# Reading a nanobody interface with an iron-sulfur cluster assembly protein

The starting design is a nanobody modelled against an iron-sulfur cluster assembly accessory protein from Cyanophyceae. All structures and binding effects here come from computed models, not measurements.

Target: MIQLTTAARQEIDRLRRRQKQPDAICRLNLQPSSCAEWAYALSLEPALGGAEDQIYEFDGIQLVVERSLLARIQGLKIDFAEDLTGGAFRFNNPLATESCRCGAAFATR

Starting nanobody: QVQLQESGGGLVQAGGSLRLSCAAAGRTSGINRMGWFRQAPGKEREFVGTMLWSTGSTYYADSVKGRFIISRDNAKNTVYLQMNSLKPEDTAVYYCAALALNPGTNEATLYWGQGTQVTVSS

Here is the predicted structure of the unmutated complex.
Amino acid sequence: MIQLTTAARQEIDRLRRRQKQPDAICRLNLQPSSCAEWAYALSLEPALGGAEDQIYEFDGIQLVVERSLLARIQGLKIDFAEDLTGGAFRFNNPLATESCRCGAAFATR
Amino acid sequence: QVQLQESGGGLVQAGGSLRLSCAAAGRTSGINRMGWFRQAPGKEREFVGTMLWSTGSTYYADSVKGRFIISRDNAKNTVYLQMNSLKPEDTAVYYCAALALNPGTNEATLYWGQGTQVTVSS
Repeated sequence: MIQLTTAARQEIDRLRRRQKQPDAICRLNLQPSSCAEWAYALSLEPALGGAEDQIYEFDGIQLVVERSLLARIQGLKIDFAEDLTGGAFRFNNPLATESCRCGAAFATR
Repeated sequence: QVQLQESGGGLVQAGGSLRLSCAAAGRTSGINRMGWFRQAPGKEREFVGTMLWSTGSTYYADSVKGRFIISRDNAKNTVYLQMNSLKPEDTAVYYCAALALNPGTNEATLYWGQGTQVTVSS
């Protein structure tokens, strides 16, 4: 089961307000990456999702993932951390066997 | 389970209007939002607009802004799409969709109607 921390929910909500899309769903996608097999990508969408999506509800945030991707990210935890250099989403994928130093890309080999 | 039934499709001349209806039945208490999509032959299904059920807040695709209006009847669990100033490029099968929370889980399900044909002739 995918997890979304309170900090990540709050940051998604802040992005919704900044982009004037307070009701947008949040899509998690995987993209080819130069430093590993896949990179995580989060985006806001005004749509409801599609027939091929799995949708999760986290206290007012809808997280949408294409079902074909679920096998690569089972148990993924999405967090958000602020530090002295700013904030970033952090992805902890228990299935990953390799991760880039930035934590935004992974491979399962 | 949520069942969706669209109605109101048909043939109309360019510049005309149609009103589509979508009635929700079944386990409707968990509906979070309802909306409309459309699919022209040979094209992918395209977002038209949504309404958040709790507030009535609406959002529309750029291609239909100012021409299409989503409204609702809470007592009947029905959403409407008022389509004005119709153009031939609006010709498509129009699908109603509802996002509903699954009881006892953090999952939601997107339900689809069977679609209703709208044809705009020049």

Numbering is sequential along each chain. The nanobody's CDR3 runs beside the target strand containing Ile55, Tyr56 and Glu57, making backbone hydrogen bonds. Framework residues Phe37 and Phe47 cover the target loop from Pro46 to Leu48, while CDR1 and CDR2 reach target Asp23. Each step mutates the parent sequence, meaning the best design so far.

## Around target Asp23 and Leu48

Is the S29D/R33K/L52N variant predicted to bind more strongly or more weakly than the parent sequence? More strongly, and all three mutations carry forward. Binder Lys33 keeps the arginine's hydrogen bonds to target Gln62 and the Asp23 backbone, without its closeness to the like-charged Arg16. Binder Asn52 adds a hydrogen bond to Asp23 that leucine cannot make, while Asp29 has no steady contact. Either polar change could help, but neither is isolated.

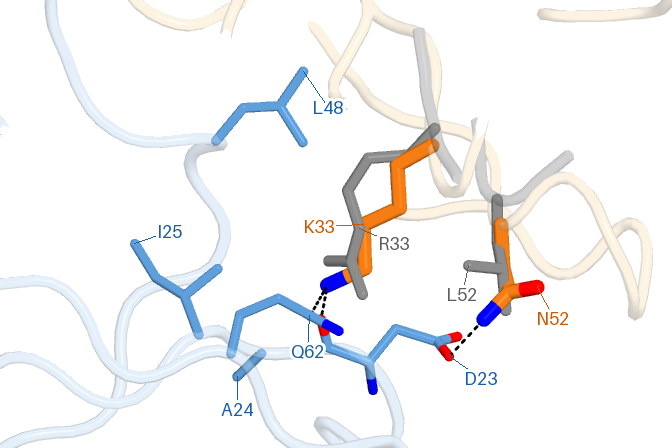
R33K/L52N near target Asp23, Leu48 and Gln62, with old side chains gray, new ones orange and target residues blue. Here and below, any dashes link polar atoms that lie close in one sampled model; the text follows the consensus of the predictions, so the two can differ.

What is the expected outcome of N32T/T50W/N106Y? Binding is likely much impaired, and no reliable pose emerges. In the parent sequence, Asn32 only grazes the target, Thr50 rests on target Leu48, and Asn106 pairs backbones with target Glu57. The two large rings may crowd the interface, though the cause cannot be singled out.

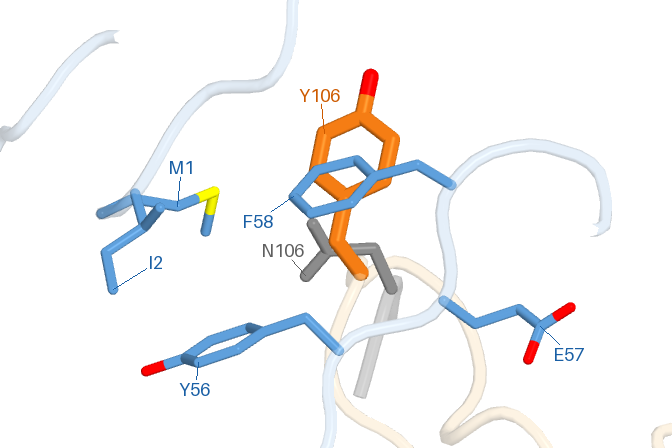
N106Y beside target Tyr56, Glu57 and Phe58.

## The target strand and neighboring loop

If L99E/E107P is introduced, is binding predicted to drop? Yes, sharply, with no dependable pose. Binder Leu99 lies against target Ile55 and Gln62, and Glu107 against target Tyr56. A charge is poorly suited to the first site, and proline could distort the backbone pairing around the second.

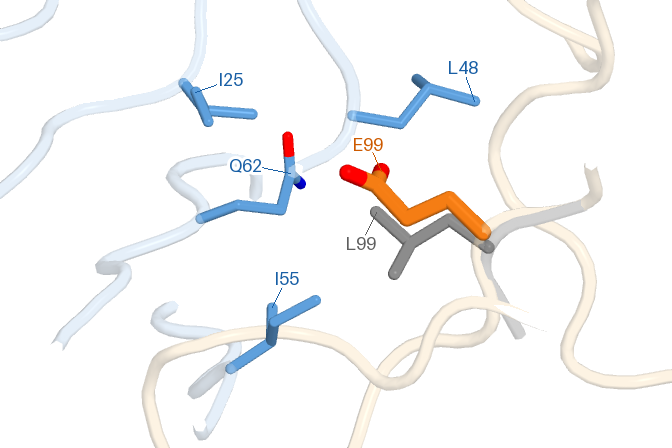
L99E, laid onto the earlier design's pose, near target Leu48, Ile55 and Gln62.

Which better describes G35L in the model, a stronger binder or a weaker one? A far weaker one, without a settled pose. Binder Gly35 just brushes target Leu48, and a branched side chain may not fit the space between them.

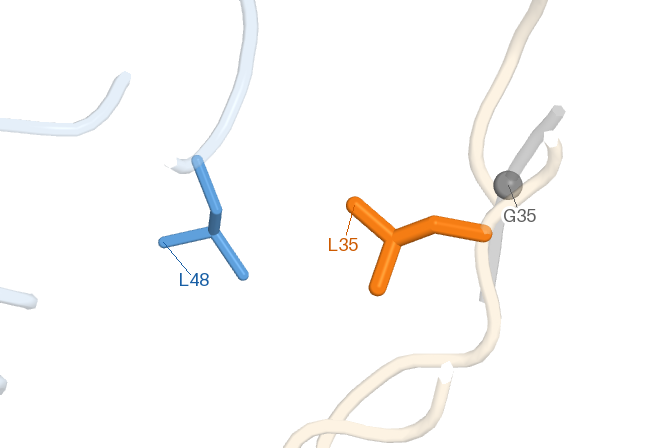
G35L next to target Leu48.

Would L110G be expected to strengthen the grip? No, it weakens the predicted grip. Binder Leu110 covers target Leu48, Gly49 and Gly50, whereas glycine makes no lasting contact. Lost nonpolar packing is the likely cost.

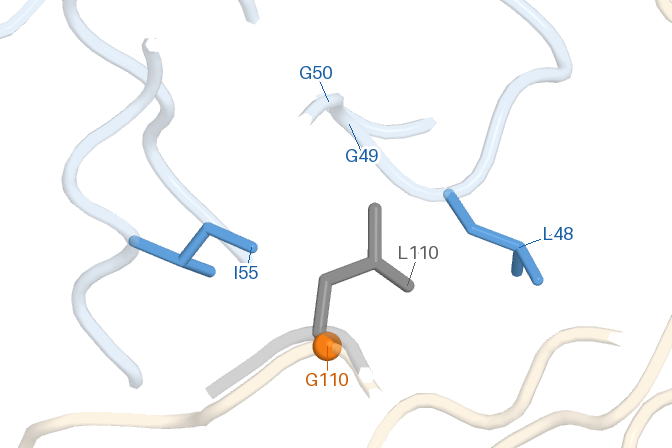
L110G beside target Leu48, Gly49 and Gly50.

Is L99Q/E107Y predicted to gain affinity? No, predicted affinity falls steeply and the pose becomes uncertain. Glutamine puts a polar group where binder Leu99 meets target Ile55, and tyrosine adds bulk where Glu107 meets target Tyr56. Either could be responsible.

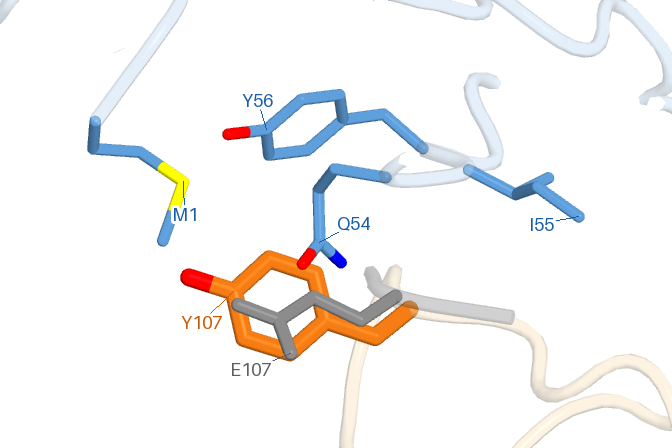
E107Y near target Gln54, Ile55 and Tyr56.

Is A108M a stronger or weaker binder in the prediction? Stronger, and it joins the parent sequence. Binder Ala108 touches only target Ile55. Methionine keeps that packing and the backbone hydrogen bond, and also reaches Tyr56, Glu57 and Gln62, although binder Leu99 loses touch with Gln62. The long, flexible side chain probably covers strand surface that alanine leaves bare.

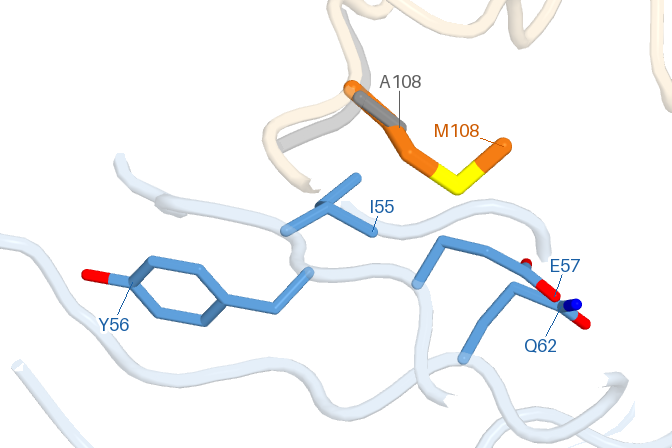
A108M against target Ile55, Tyr56, Glu57 and Gln62.

How is G35K/M108V expected to compare with the parent sequence? Binding is likely impaired. Binder Lys35 forms a salt bridge with target Asp23 and packs against Leu48, but Lys33 loses its contacts with both. The shorter Val108 keeps the backbone bond yet no longer reaches target Tyr56 or Gln62. The new contacts apparently fail to repay these losses.

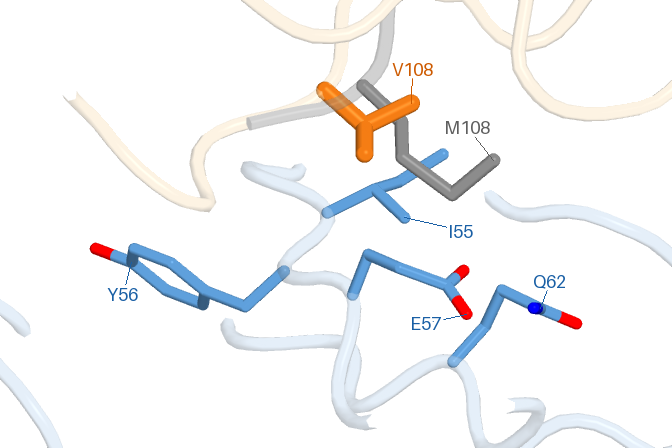
M108V against target Ile55, Tyr56, Glu57 and Gln62.

## Between target Asp23 and Ile55

With K33Y/S57G, is binding predicted to fall? Yes, by a wide margin. Binder Tyr33 keeps the lysine's hydrogen bonds and adds packing on target Ile25 and Gln62. Position 57 scarcely meets target Asp23 before or after, and binder Thr55 gains a hydrogen bond to it. These contacts do not explain the loss.

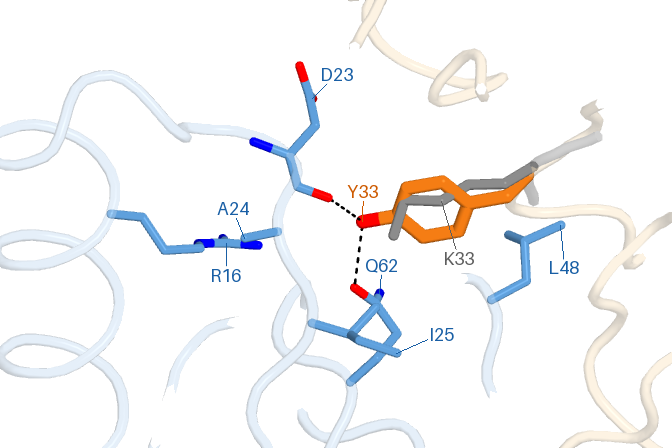
K33Y among target Asp23, Ile25, Leu48 and Gln62.

Is Y59F/L99E better described as a stronger or a weaker predicted binder? A much weaker one. Without its hydroxyl, binder residue 59 keeps target Pro46 but loses Gln21. Glu99 touches target Leu48 instead of Ile55, and binder Met108 loses target Tyr56. A carboxylate in these nonpolar surroundings is a plausible cause, though this pair cannot establish it.

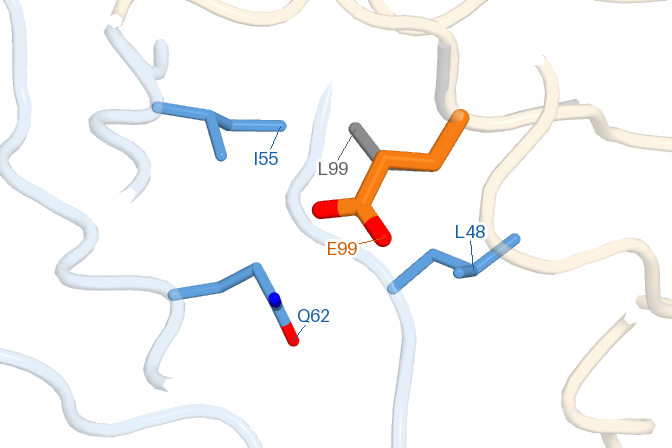
L99E near target Leu48, Ile55 and Gln62.

Would K33Y alone tighten the modelled grip? No, it greatly weakens it, and no trustworthy pose is found. The tyrosine is therefore enough for a large loss without S57G. Binder Lys33 bridges target Asp23, Leu48 and Gln62, a job that may need a flexible, positive side chain beside the acidic aspartate.

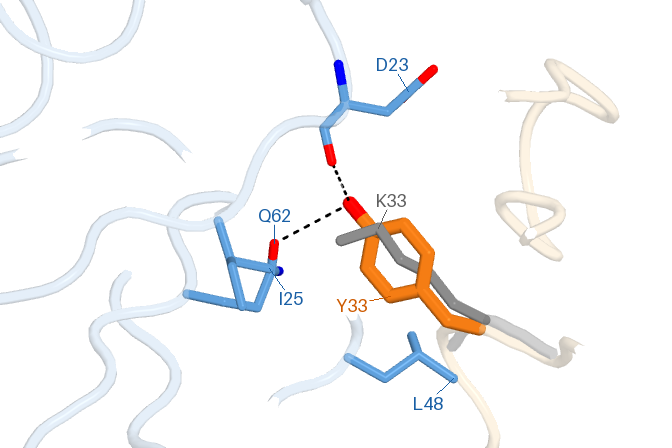
K33Y near target Asp23, Ile25, Leu48 and Gln62.

Does L99F bring a predicted gain in affinity? No, it brings a large predicted loss, with the pose unresolved. Phenylalanine is nonpolar like binder Leu99, so packing against target Ile55 seems to depend on size and shape as well.

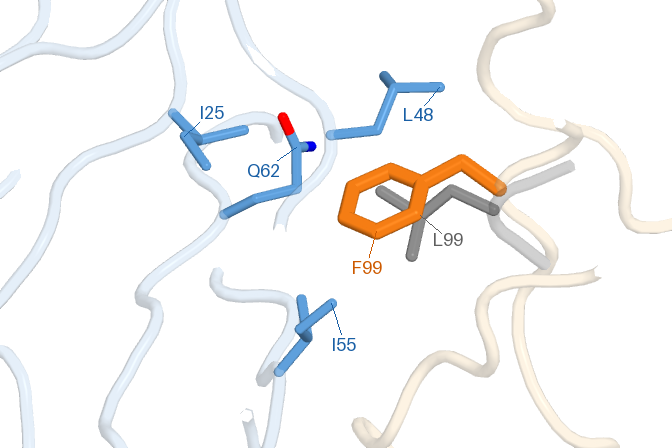
L99F among target Ile25, Leu48, Ile55 and Gln62.

Is N52R computed to bind more strongly or more weakly? Neither: it is about on par, and Asn52 stays. Binder Arg52 trades the hydrogen bond to target Asp23 for a salt bridge, but brings positive charge close to target Arg16. Attraction and repulsion may cancel.

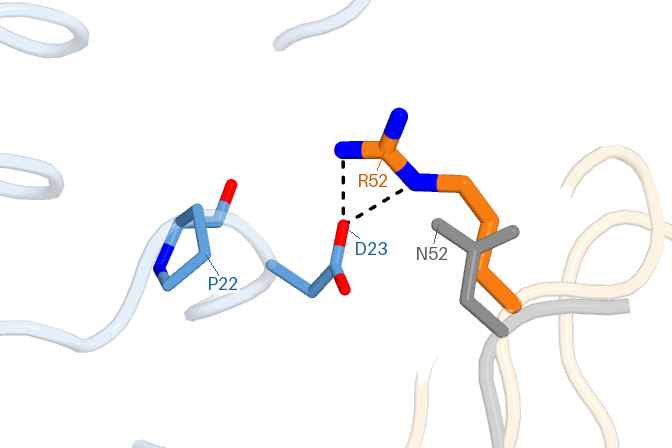
N52R beside target Pro22 and Asp23.

What outcome is expected from L99E alone? Binding is likely severely impaired. Binder residue 99 again swaps target Ile55 for Leu48, and Met108 again loses target Tyr56. This mutation suffices for a large loss without either earlier partner, probably because it trades nonpolar packing for a poorly solvated charge.

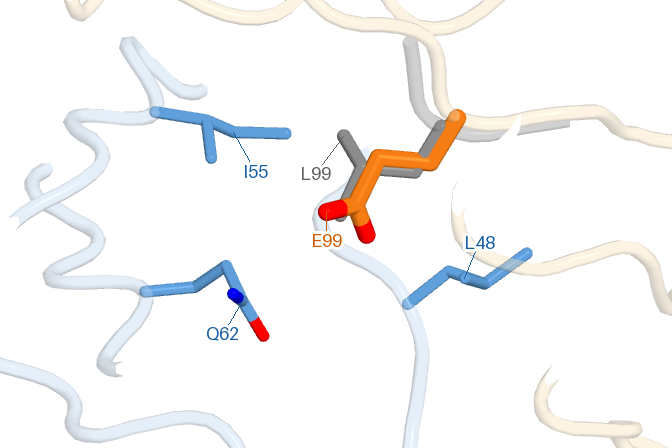
L99E beside target Leu48, Ile55 and Gln62.

## The CDR3 and CDR1 loops

Suppose L101F/N106H/E107Y is introduced: does predicted binding drop? Yes, heavily, leaving no convincing pose. Binder Leu101 and Asn106 both meet target Glu57, and Glu107 lies on target Tyr56. Three new rings may disturb the strand pairing, but their separate effects are unknown.

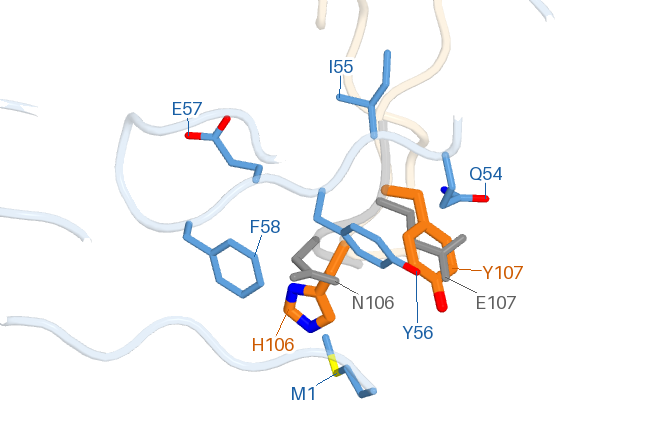
N106H/E107Y along target Gln54, Ile55, Tyr56 and Glu57.

Which describes G30S/M34I in the model, a stronger binder or a weaker one? A stronger one, and both mutations are kept. Binder residue 30 has no steady target contact before or after, and residue 34 goes from none to a faint touch on target Leu48. The contacts offer little explanation, though a better-supported CDR1 shape is possible.

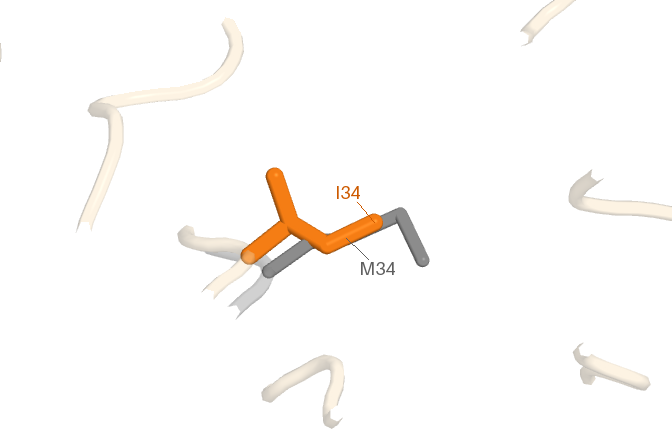
M34I, with no target residue close enough to be drawn.

## What this target wants

The best design carries S29D/G30S/R33K/M34I/L52N/A108M. It is predicted to bind far better than the start, with a confidently modelled interface.

Final nanobody: QVQLQESGGGLVQAGGSLRLSCAAAGRTDSINKIGWFRQAPGKEREFVGTMNWSTGSTYYADSVKGRFIISRDNAKNTVYLQMNSLKPEDTAVYYCAALALNPGTNEMTLYWGQGTQVTVSS

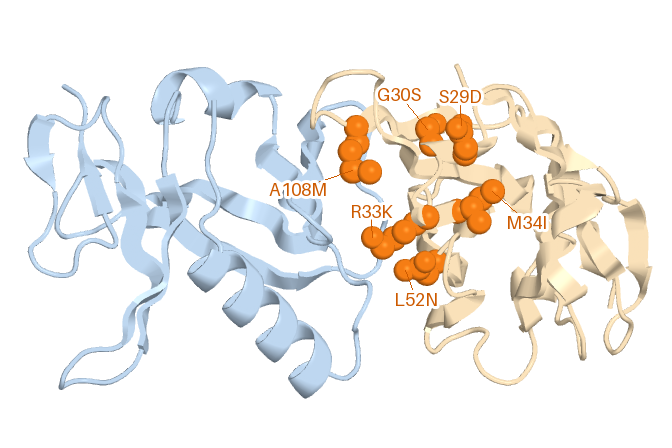
The final complex, with the target pale blue, the binder pale orange and side chains that differ from the start as orange spheres.

Along the target strand, the predictions favor backbone pairing through binder residues 106 and 108, a long nonpolar methionine at 108, and leucine at 99 against target Ile55. Over the target's Leu48 loop, they favor keeping binder Leu110, alongside Phe37, Phe47 and Thr50, with glycine at 35. Near target Asp23, they favor a flexible lysine at binder position 33 and a hydrogen-bond donor at 52, where asparagine and arginine fare alike.

The predictions disfavor glutamate or phenylalanine at binder position 99, tyrosine at 33, leucine at 35 and glycine at 110. Rings at 50, 101, 106 and 107, and proline at 107, appear only in combinations that fare poorly, so they remain suspect but individually untested.